# Design review: a minibinder for a Glycomyces YbaB/EbfC protein

The starting design was an 81-residue minibinder that laid two helices against a YbaB/EbfC family nucleoid-associated protein from Glycomyces. All structures and outcomes here came from computation, with no assay behind them.

Target sequence: MDFRGTDPEAAIERVAAWRARVDKMAADTRAMSERLEELRCTLGDPNRVVELTVDSGGMLLDLRFSERIRRIPPEEASRIVMETLGEARRRVSEETARVIGETMGEDSRAGQAIADRIRDRLVPAGPEGRR

Starting design: DRDERRERFSRFRMRHFLSILRSILYADALQILEEFDDVDPEAREIMIEEMRKKIEKLMRVFEPIFRRNSDRSRRRRRRRR

Modelled complex:
């Protein structure tokens, strides 16, 4: 009886399988990155006072006002912009999660962890808000 | 300067992705090493070195993408202080 432990061929095969998974993850990461660079969200407020566009990182790319802005106090206009921006960032966070799932796979632990991190950066935790 | 902070976190997301990916790859590698802790010690050292090389090579492939984007953010950090 031989008690020398696991056969070296089994170890080599396991590393080869791991290497293949790493290569696939790298390719999926590249595909994800390319799609996220193209992602945009355009959103307007319910009263059609503003319309804005954000990218996958939540950066404001475009901001447009309608003539209705003239009838709104500046403090209220600021609130409407910030609320619309927050909702646009929430929506792009959801789109980003979909892209990650489509490229890296819905069951990917890496994809799920990354999507959660992105959501935490784009969507504030609660009503406390940021000042 | 809150607007500048918000502009920065779009690229911050991509750097965090790389850090998360590295952590997951090393955790996978460690799990495999634990499954083969009784294999011949010399073969085990080969496994460790091959896995480390593969992971670090992958990280180096992706790093330049994030470095190019981060240069523009550094100028604003210094003006604050």
């Amino acid at each position: 009886m031989d008690f020398r432990g696991t056969d070296p061929e089994a170890a080599i095969e396991r590393v080869a399988a791991w290497r293949a998974r790493v290569d696939k993850m790298a390719a999926d990461t590249r595909a994800m990155s390319e799609r996220l660079e193209e992602l945009r969200c355009t959103l307007g407020d319910p009263n059609r006072v503003v319309e804005l566009t954000v990218d996958s990182g939540g950066m404001l790319l475009d901001l447009r006002f309608s003539e209705r802005i003239r009838r709104i106090p500046p403090e209220e206009a600021s609130r409407i912009v910030m609320e619309t921006l927050g909702e646009a960032r929430r929506r792009v966070s959801e789109e980003t999660a979909r892209v990650i799932g489509e490229t890296m796979g819905e069951d990917s632990r890496a994809g799920q962890a990354i999507a959660d991190r992105i959501r935490d950066r784009l969507v504030p935790a609660g009503p406390e808000g940021r000042r | 300067d809150r607007d500048e902070r918000r502009e920065r976190f779009s690229r911050f997301r991509m750097r965090h992705f790389l850090s998360i990916l590295r952590s997951i790859l090393y955790a996978d590698a460690l799990q495999i090493l634990e499954e083969f802790d009784d294999v011949d010690p010399e073969a085990r050292e080969i496994m460790i070195e091959e896995m480390r090389k593969k992971i670090e090579k992958l990280m180096r492939v992706f790093e330049p993408i994030f470095r190019r984007n981060s240069d523009r953010s550094r100028r604003r950090r210094r003006r604050r202080r």

On binder helix 1, F17, I20 and L21 covered a largely hydrophobic patch around target M25, M32 and I114. Further along, both helices closed around target W18, while acidic side chains paired with nearby target arginines.

Each round mutated the binder, starting from the best design so far and being judged against it. Mutations were carried forward only when predicted binding improved.

## Round 1: F17L/M51F

Binder F17 had packed against target T29, M32 and I114, and binder M51 against target W18. The takeaway was that predicted binding deteriorated sharply. No reliable pose emerged; either mutation may have disturbed hydrophobic packing.

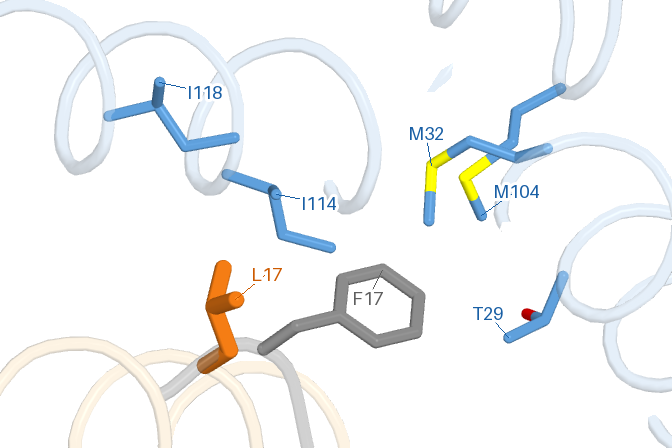
F17L overlaid on the earlier pose near target T29, M32 and I114, with the old side chain gray, the new one orange and target residues blue. Each close-up shows one of several predicted models, with close polar atoms joined by dashes; the text counts only contacts that most of the models share.

## Round 2: V39T/V61Y

These loop valines had only grazed target T6 and R30, respectively. According to the model, the pair likely diminished binding greatly. The binder could not be placed with confidence, and such light contacts did not explain the loss.

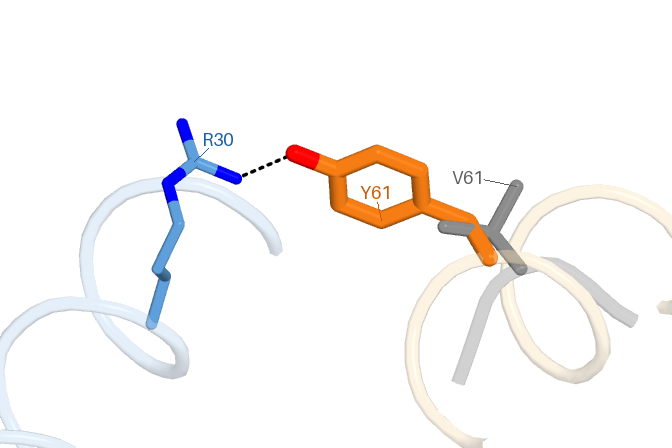
V61Y beside target R30.

## Round 3: E50W/V61D

Binder E50, on helix 2, had formed a salt bridge with target R19, while binder V61 brushed target R30. With these mutations introduced, the predicted complex was weaker. Its pose was uncertain, though losing the charge pair may have contributed.

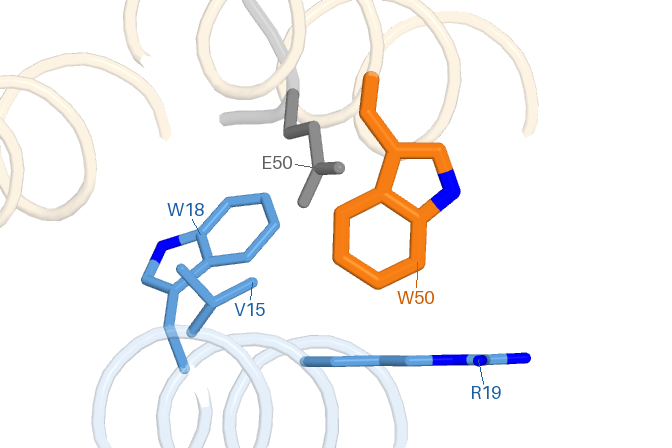
E50W near target V15, W18 and R19.

## Round 4: K54H/L58K

On helix 2, binder K54 had lain against target W18, R19 and V22 and paired with target D23; binder L58 had touched target A26. Predicted binding improved, and this became the best design so far.

Binder H54 kept the packing and hydrogen-bonded to target D23. Binder K58 took over the salt bridge and also touched target V22. A ring that can both pack and hydrogen-bond may have suited this partly polar patch, but neither mutation was tested alone.

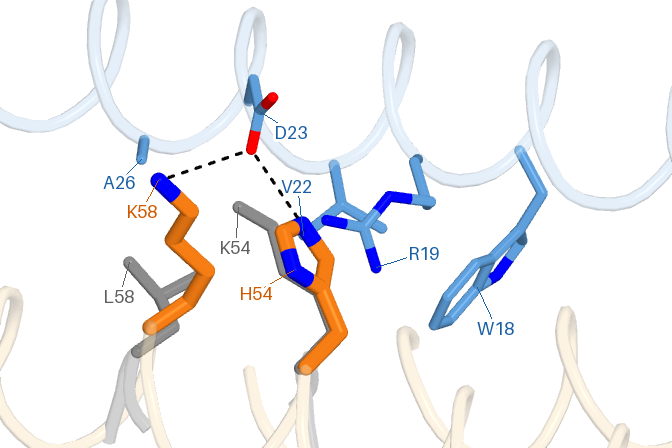
K54H/L58K among target W18, R19, V22, D23 and A26.

## Round 5: F17V/F36M

Binder F17 now rested on target I118, and binder F36, in a loop, covered target T6, A10, A11 and R14. The model suggested essentially no effect on binding, so neither mutation was kept.

Binder V17 met target M32 and I114, while binder M36 retained target A11 and R14. Other hydrophobic side chains could apparently stand in for these rings, perhaps helped by contacts gained elsewhere.

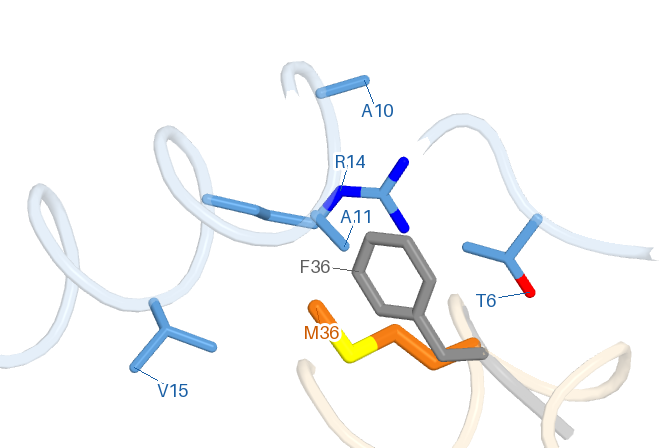
F36M near target T6, A10, A11 and R14.

## Round 6: F9S/L25A

On helix 1, binder F9 had skimmed target R121, and binder L25 had pressed against target V22 and M25. With both side chains shortened, the modelled complex was tighter, and the pair was carried forward.

Binder S9 made no lasting contact, but binder A25 formed a backbone hydrogen bond to target W18. Binder L21 and I24 gained packing on target T29 and M25, respectively. The small alanine may have let the helix settle closer, although F9S could have contributed.

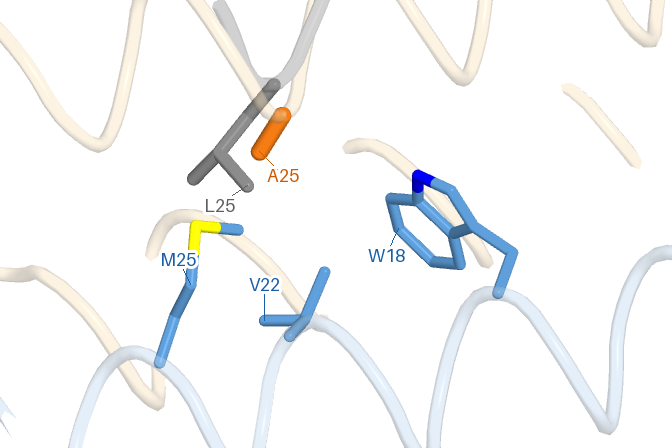
L25A beside target W18, V22 and M25.

## Round 7: D28N/M51Y

Binder D28 had paired with target R109, and binder M51 had nestled against target V15 and W18. The result was a steep fall in predicted binding. No dependable pose remained; a rigid ring may have fitted poorly where flexible methionine had been.

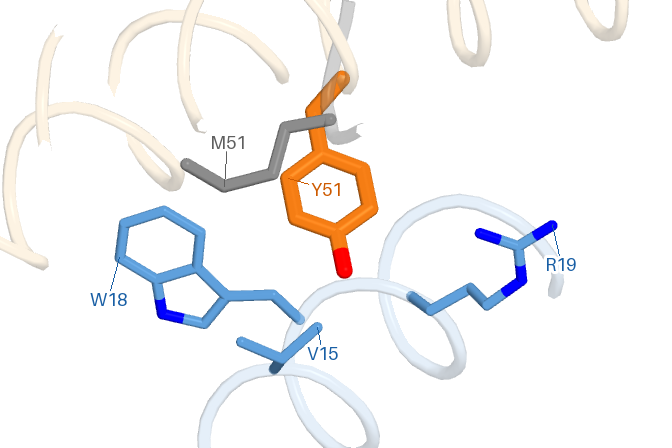
M51Y near target V15, W18 and R19.

## Round 8: F12D/F17L

Binder F12 had scarcely reached target R121, whereas binder F17 spanned target T29, M32, L36, I114 and I118. By the model's account, binding was likely much diminished.

Binder D12 found no steady partner, and L17 retained only target M32 and I114. Lost packing was an incomplete explanation, since valine had been tolerated with those same contacts in round 5.

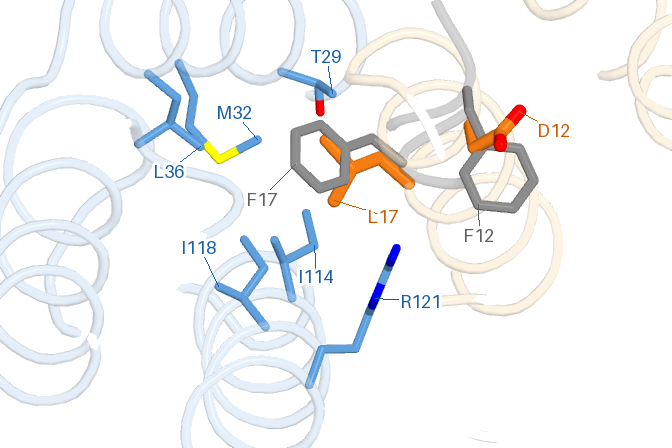
F12D/F17L with target T29, M32, L36, I114, I118 and R121.

## Round 9: D28M/I32E

Binder D28 had bridged to target R109, and binder I32 had leaned on target R14 and W18. With the pair introduced, predicted binding was about the same, and the variant was set aside.

The pose shifted: binder M28 lay against target R109 and A110, and binder E32 paired with target R21. One salt bridge may have compensated for another.

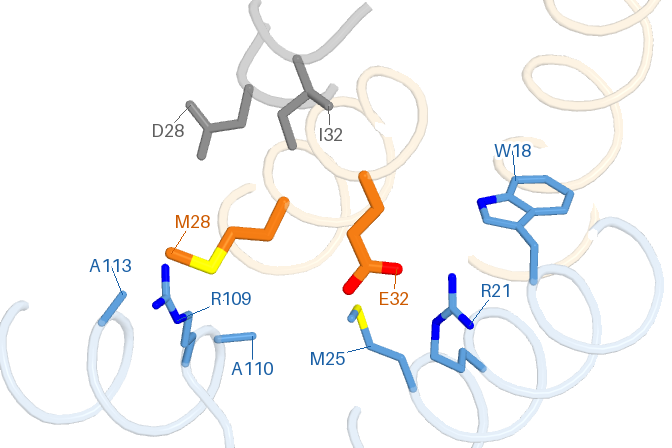
D28M/I32E near target W18, R21, R109 and A110, with the old binder overlaid on the new pose.

## Round 10: F17L/L21F

Binder F17 had filled the patch around target M32 and I114, next to binder L21 on target M25 and T29. The upshot was that predicted binding deteriorated.

Binder L17 again kept only target M32 and I114, while binder F21 touched target V22, M25 and A26. The reshaped surface may have fitted less well, but the two effects could not be separated.

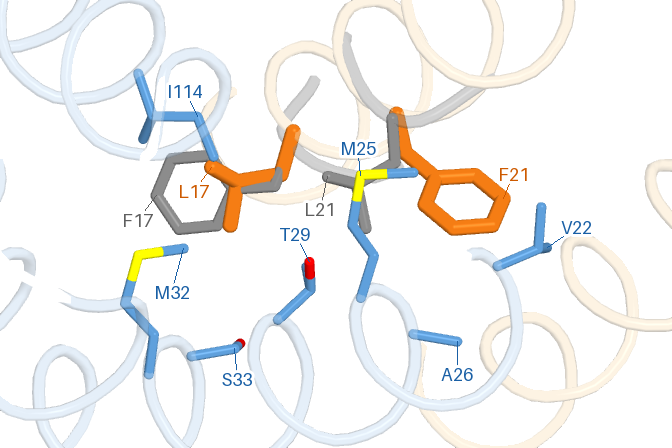
F17L/L21F among target V22, M25, A26, T29, M32 and I114.

## Round 11: E35I/I55P

Binder E35 had made a salt bridge with target R14, and binder I55 had contacted target W18. The model pointed to a large loss of binding. It offered no trustworthy pose. Proline probably disrupted helix 2, and isoleucine could not preserve the charge pair.

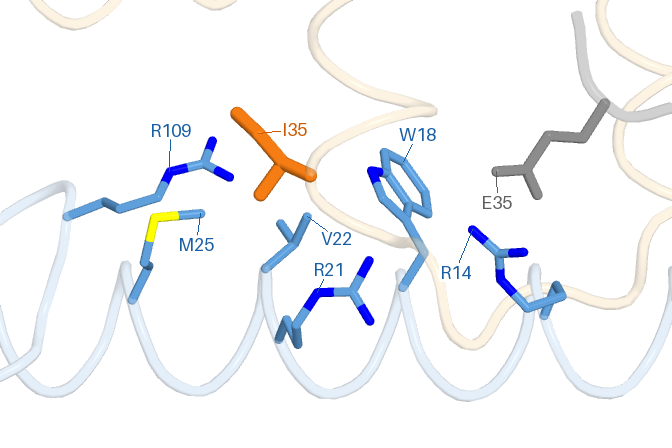
E35I overlaid on the earlier pose, with target R14, W18 and R21.

## Round 12: L21E/E35D

Binder L21 had sat on target M25 and T29, while binder E35 paired with target R14. Once both were mutated, the predicted complex was far weaker. Its geometry was unresolved. Burying a charge in a hydrophobic patch was a plausible cost, as was aspartate's shorter reach.

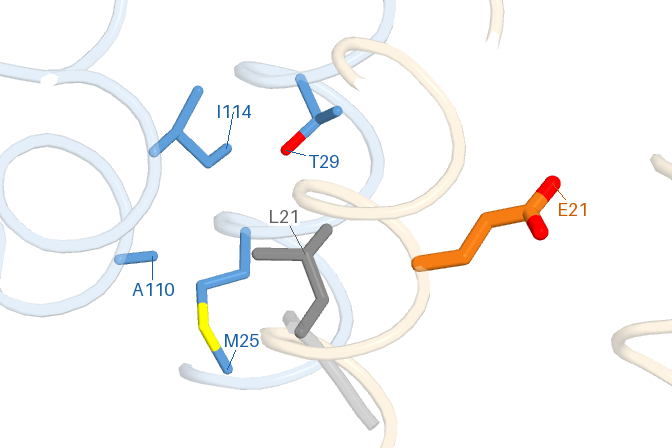
L21E overlaid on the earlier pose near target M25, T29, A110 and I114.

## Round 13: A25L/M59A

The backbone of binder A25 had hydrogen-bonded to target W18, and binder M59, in a loop, had covered target V22 and M25. Here predicted binding deteriorated markedly.

Binder L25 regained target V22 and M25 in place of the hydrogen bond, while binder A59 lost touch with the target. Binder L21 also left target T29. This fitted a preference for a small residue at binder position 25, though removing the methionine may also have mattered.

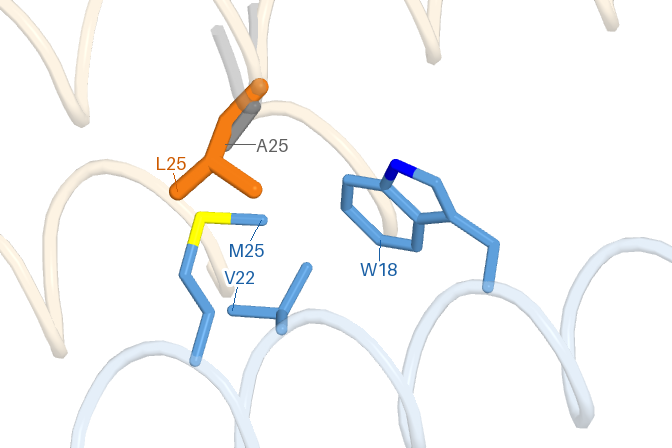
A25L beside target W18, V22 and M25.

## Round 14: D28N/K58A

Binder D28 and K58 had formed salt bridges with target R109 and D23, respectively, the lysine also touching target V22. Judging from the model, binding likely fell a long way. No clear pose was found; giving up both charge pairs along with the lysine's packing may have been too costly.

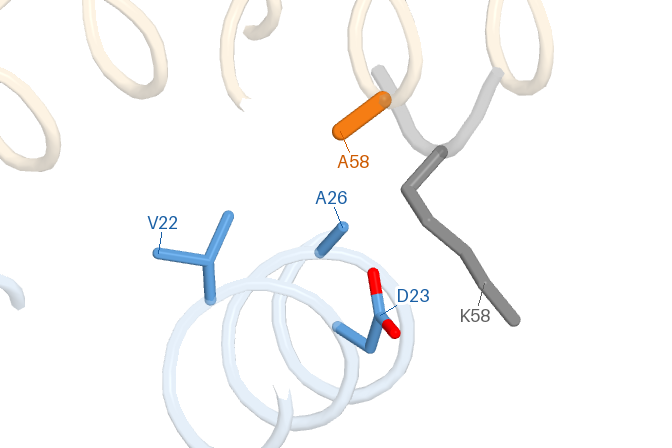
K58A near target V22, D23 and A26.

## Round 15: D28E/K58V

These mutations replaced the same partners of target R109 and D23. With them in place, the modelled complex was about as tight as before, and they were not kept.

Binder E28 paired with target R21, and binder V58 held on to target V22. The bridge to target D23 therefore seemed dispensable, at least with that packing and an acid at binder position 28.

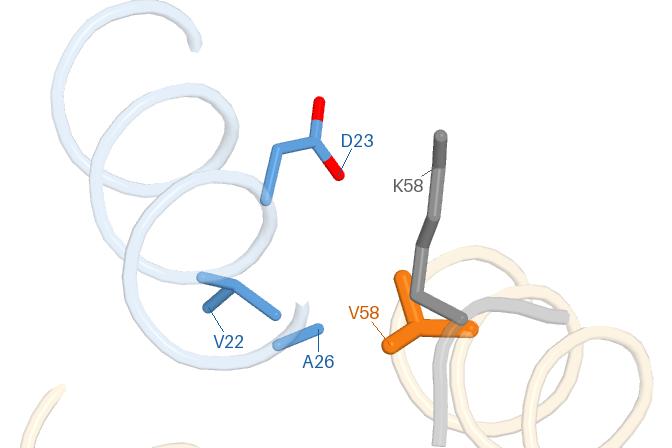
K58V near target V22, D23 and A26.

## Round 16: H16E/A43L

Binder H16 had packed against and hydrogen-bonded to target R117; binder A43, on helix 2, had no regular partner. The takeaway was improved predicted binding, making this the best design so far.

Binder E16 formed salt bridges with target R117 and R121, and binder L43 reached target P8. An acid between arginines and added hydrophobic packing were both plausible gains, with their shares unknown.

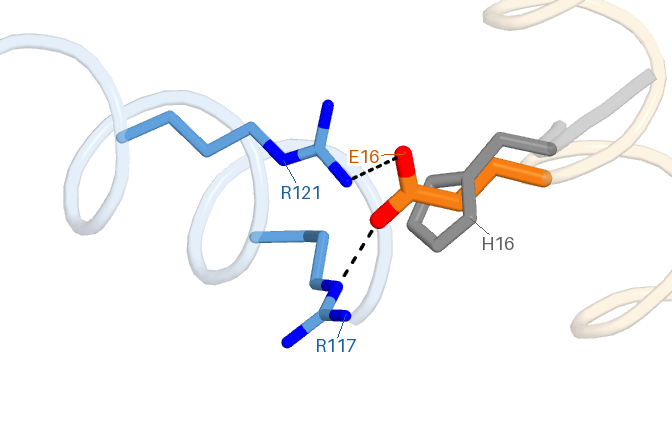
H16E beside target R117 and R121.

## Round 17: M51Q/R77F

Binder M51 had rested against target V15 and W18, while binder R77, on helix 3, made no consistent contact. The model indicated that binding likely suffered heavily. The placement was unreliable, but polar glutamine may have been a poor match for the methionine's hydrophobic site.

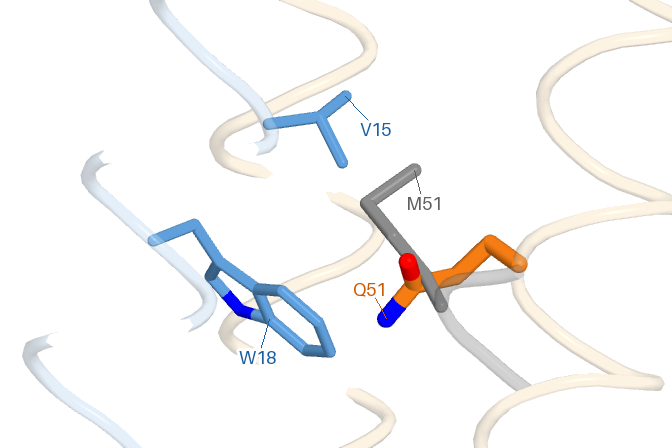
M51Q overlaid on the earlier pose beside target V15 and W18.

## Round 18: V39A/S73K

Binder V39 had by now settled against target T6; binder S73, on helix 3, had no stable contact. After these mutations, the predicted complex was much weaker. Without a credible pose the cause stayed unclear, although valine may have supported its loop.

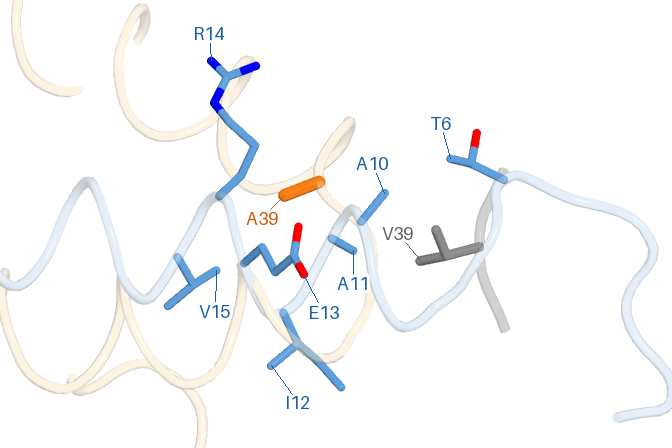
V39A overlaid on the earlier pose near target T6, A10 and A11.

## Round 19: R5K/I20Y

Binder R5 had just brushed target M59, and binder I20 had fitted against target A113 and I114. The outcome was a large drop in predicted binding.

Binder K5 held no steady contact, and Y20 touched target A110 and A113, losing target I114. Binder F17 and I24 also lost packing, suggesting that the bulky tyrosine unsettled helix 1.

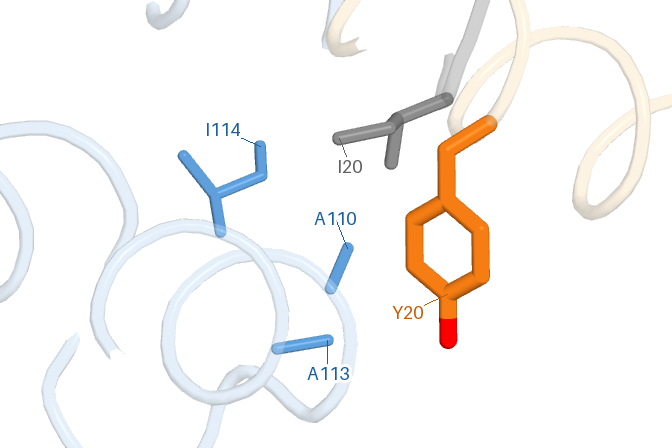
I20Y beside target A110, A113 and I114.

## The best design and what the target wants

The best design overall came from round 16 and combined F9S/H16E/L25A/A43L/K54H/K58 changes, the lysine arising from L58K. Its predicted binding was far better than the starting design's, and its interface was modelled with confidence.

Final design: DRDERRERSSRFRMREFLSILRSIAYADALQILEEFDDVDPELREIMIEEMRKHIEKKMRVFEPIFRRNSDRSRRRRRRRR

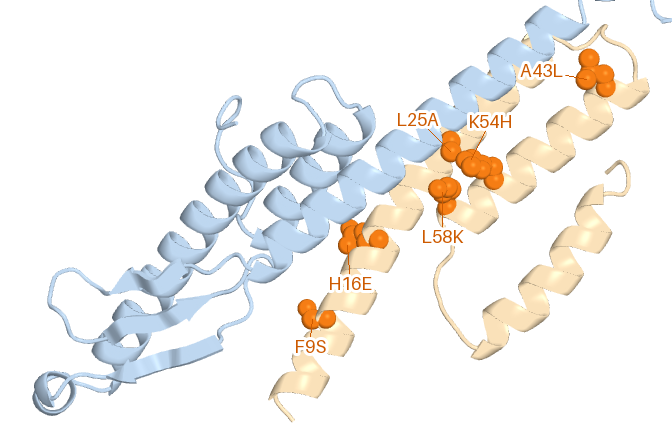
The final complex, with the target pale blue, the binder pale orange and side chains that differ from the start as orange spheres.

The predictions favored two hydrophobic patches. Binder F17, I20, L21 and I24 covered the surface around target M25, M32 and I114, while binder A29, I32, M51, H54 and I55 surrounded target W18. They favored a small residue at binder position 25 and flexible methionine at 51. Binder F36, V39 and L43 extended the packing toward the target's N-terminus.

Around these patches, the predictions favored complementary polar groups: binder E16, D28 and E35 facing target arginines, and binder H54 and K58 facing target D23. Binder positions 28, 32, 36 and 58 allowed some substitution.

Because mutations came in pairs, individual warnings remain inferences. On the binder, the predictions argued against leucine at 17, bulky rings at 20 or 51, glutamine at 51, a buried acid at 21, asparagine at 28, proline in helix 2, and a smaller or more polar residue at 39.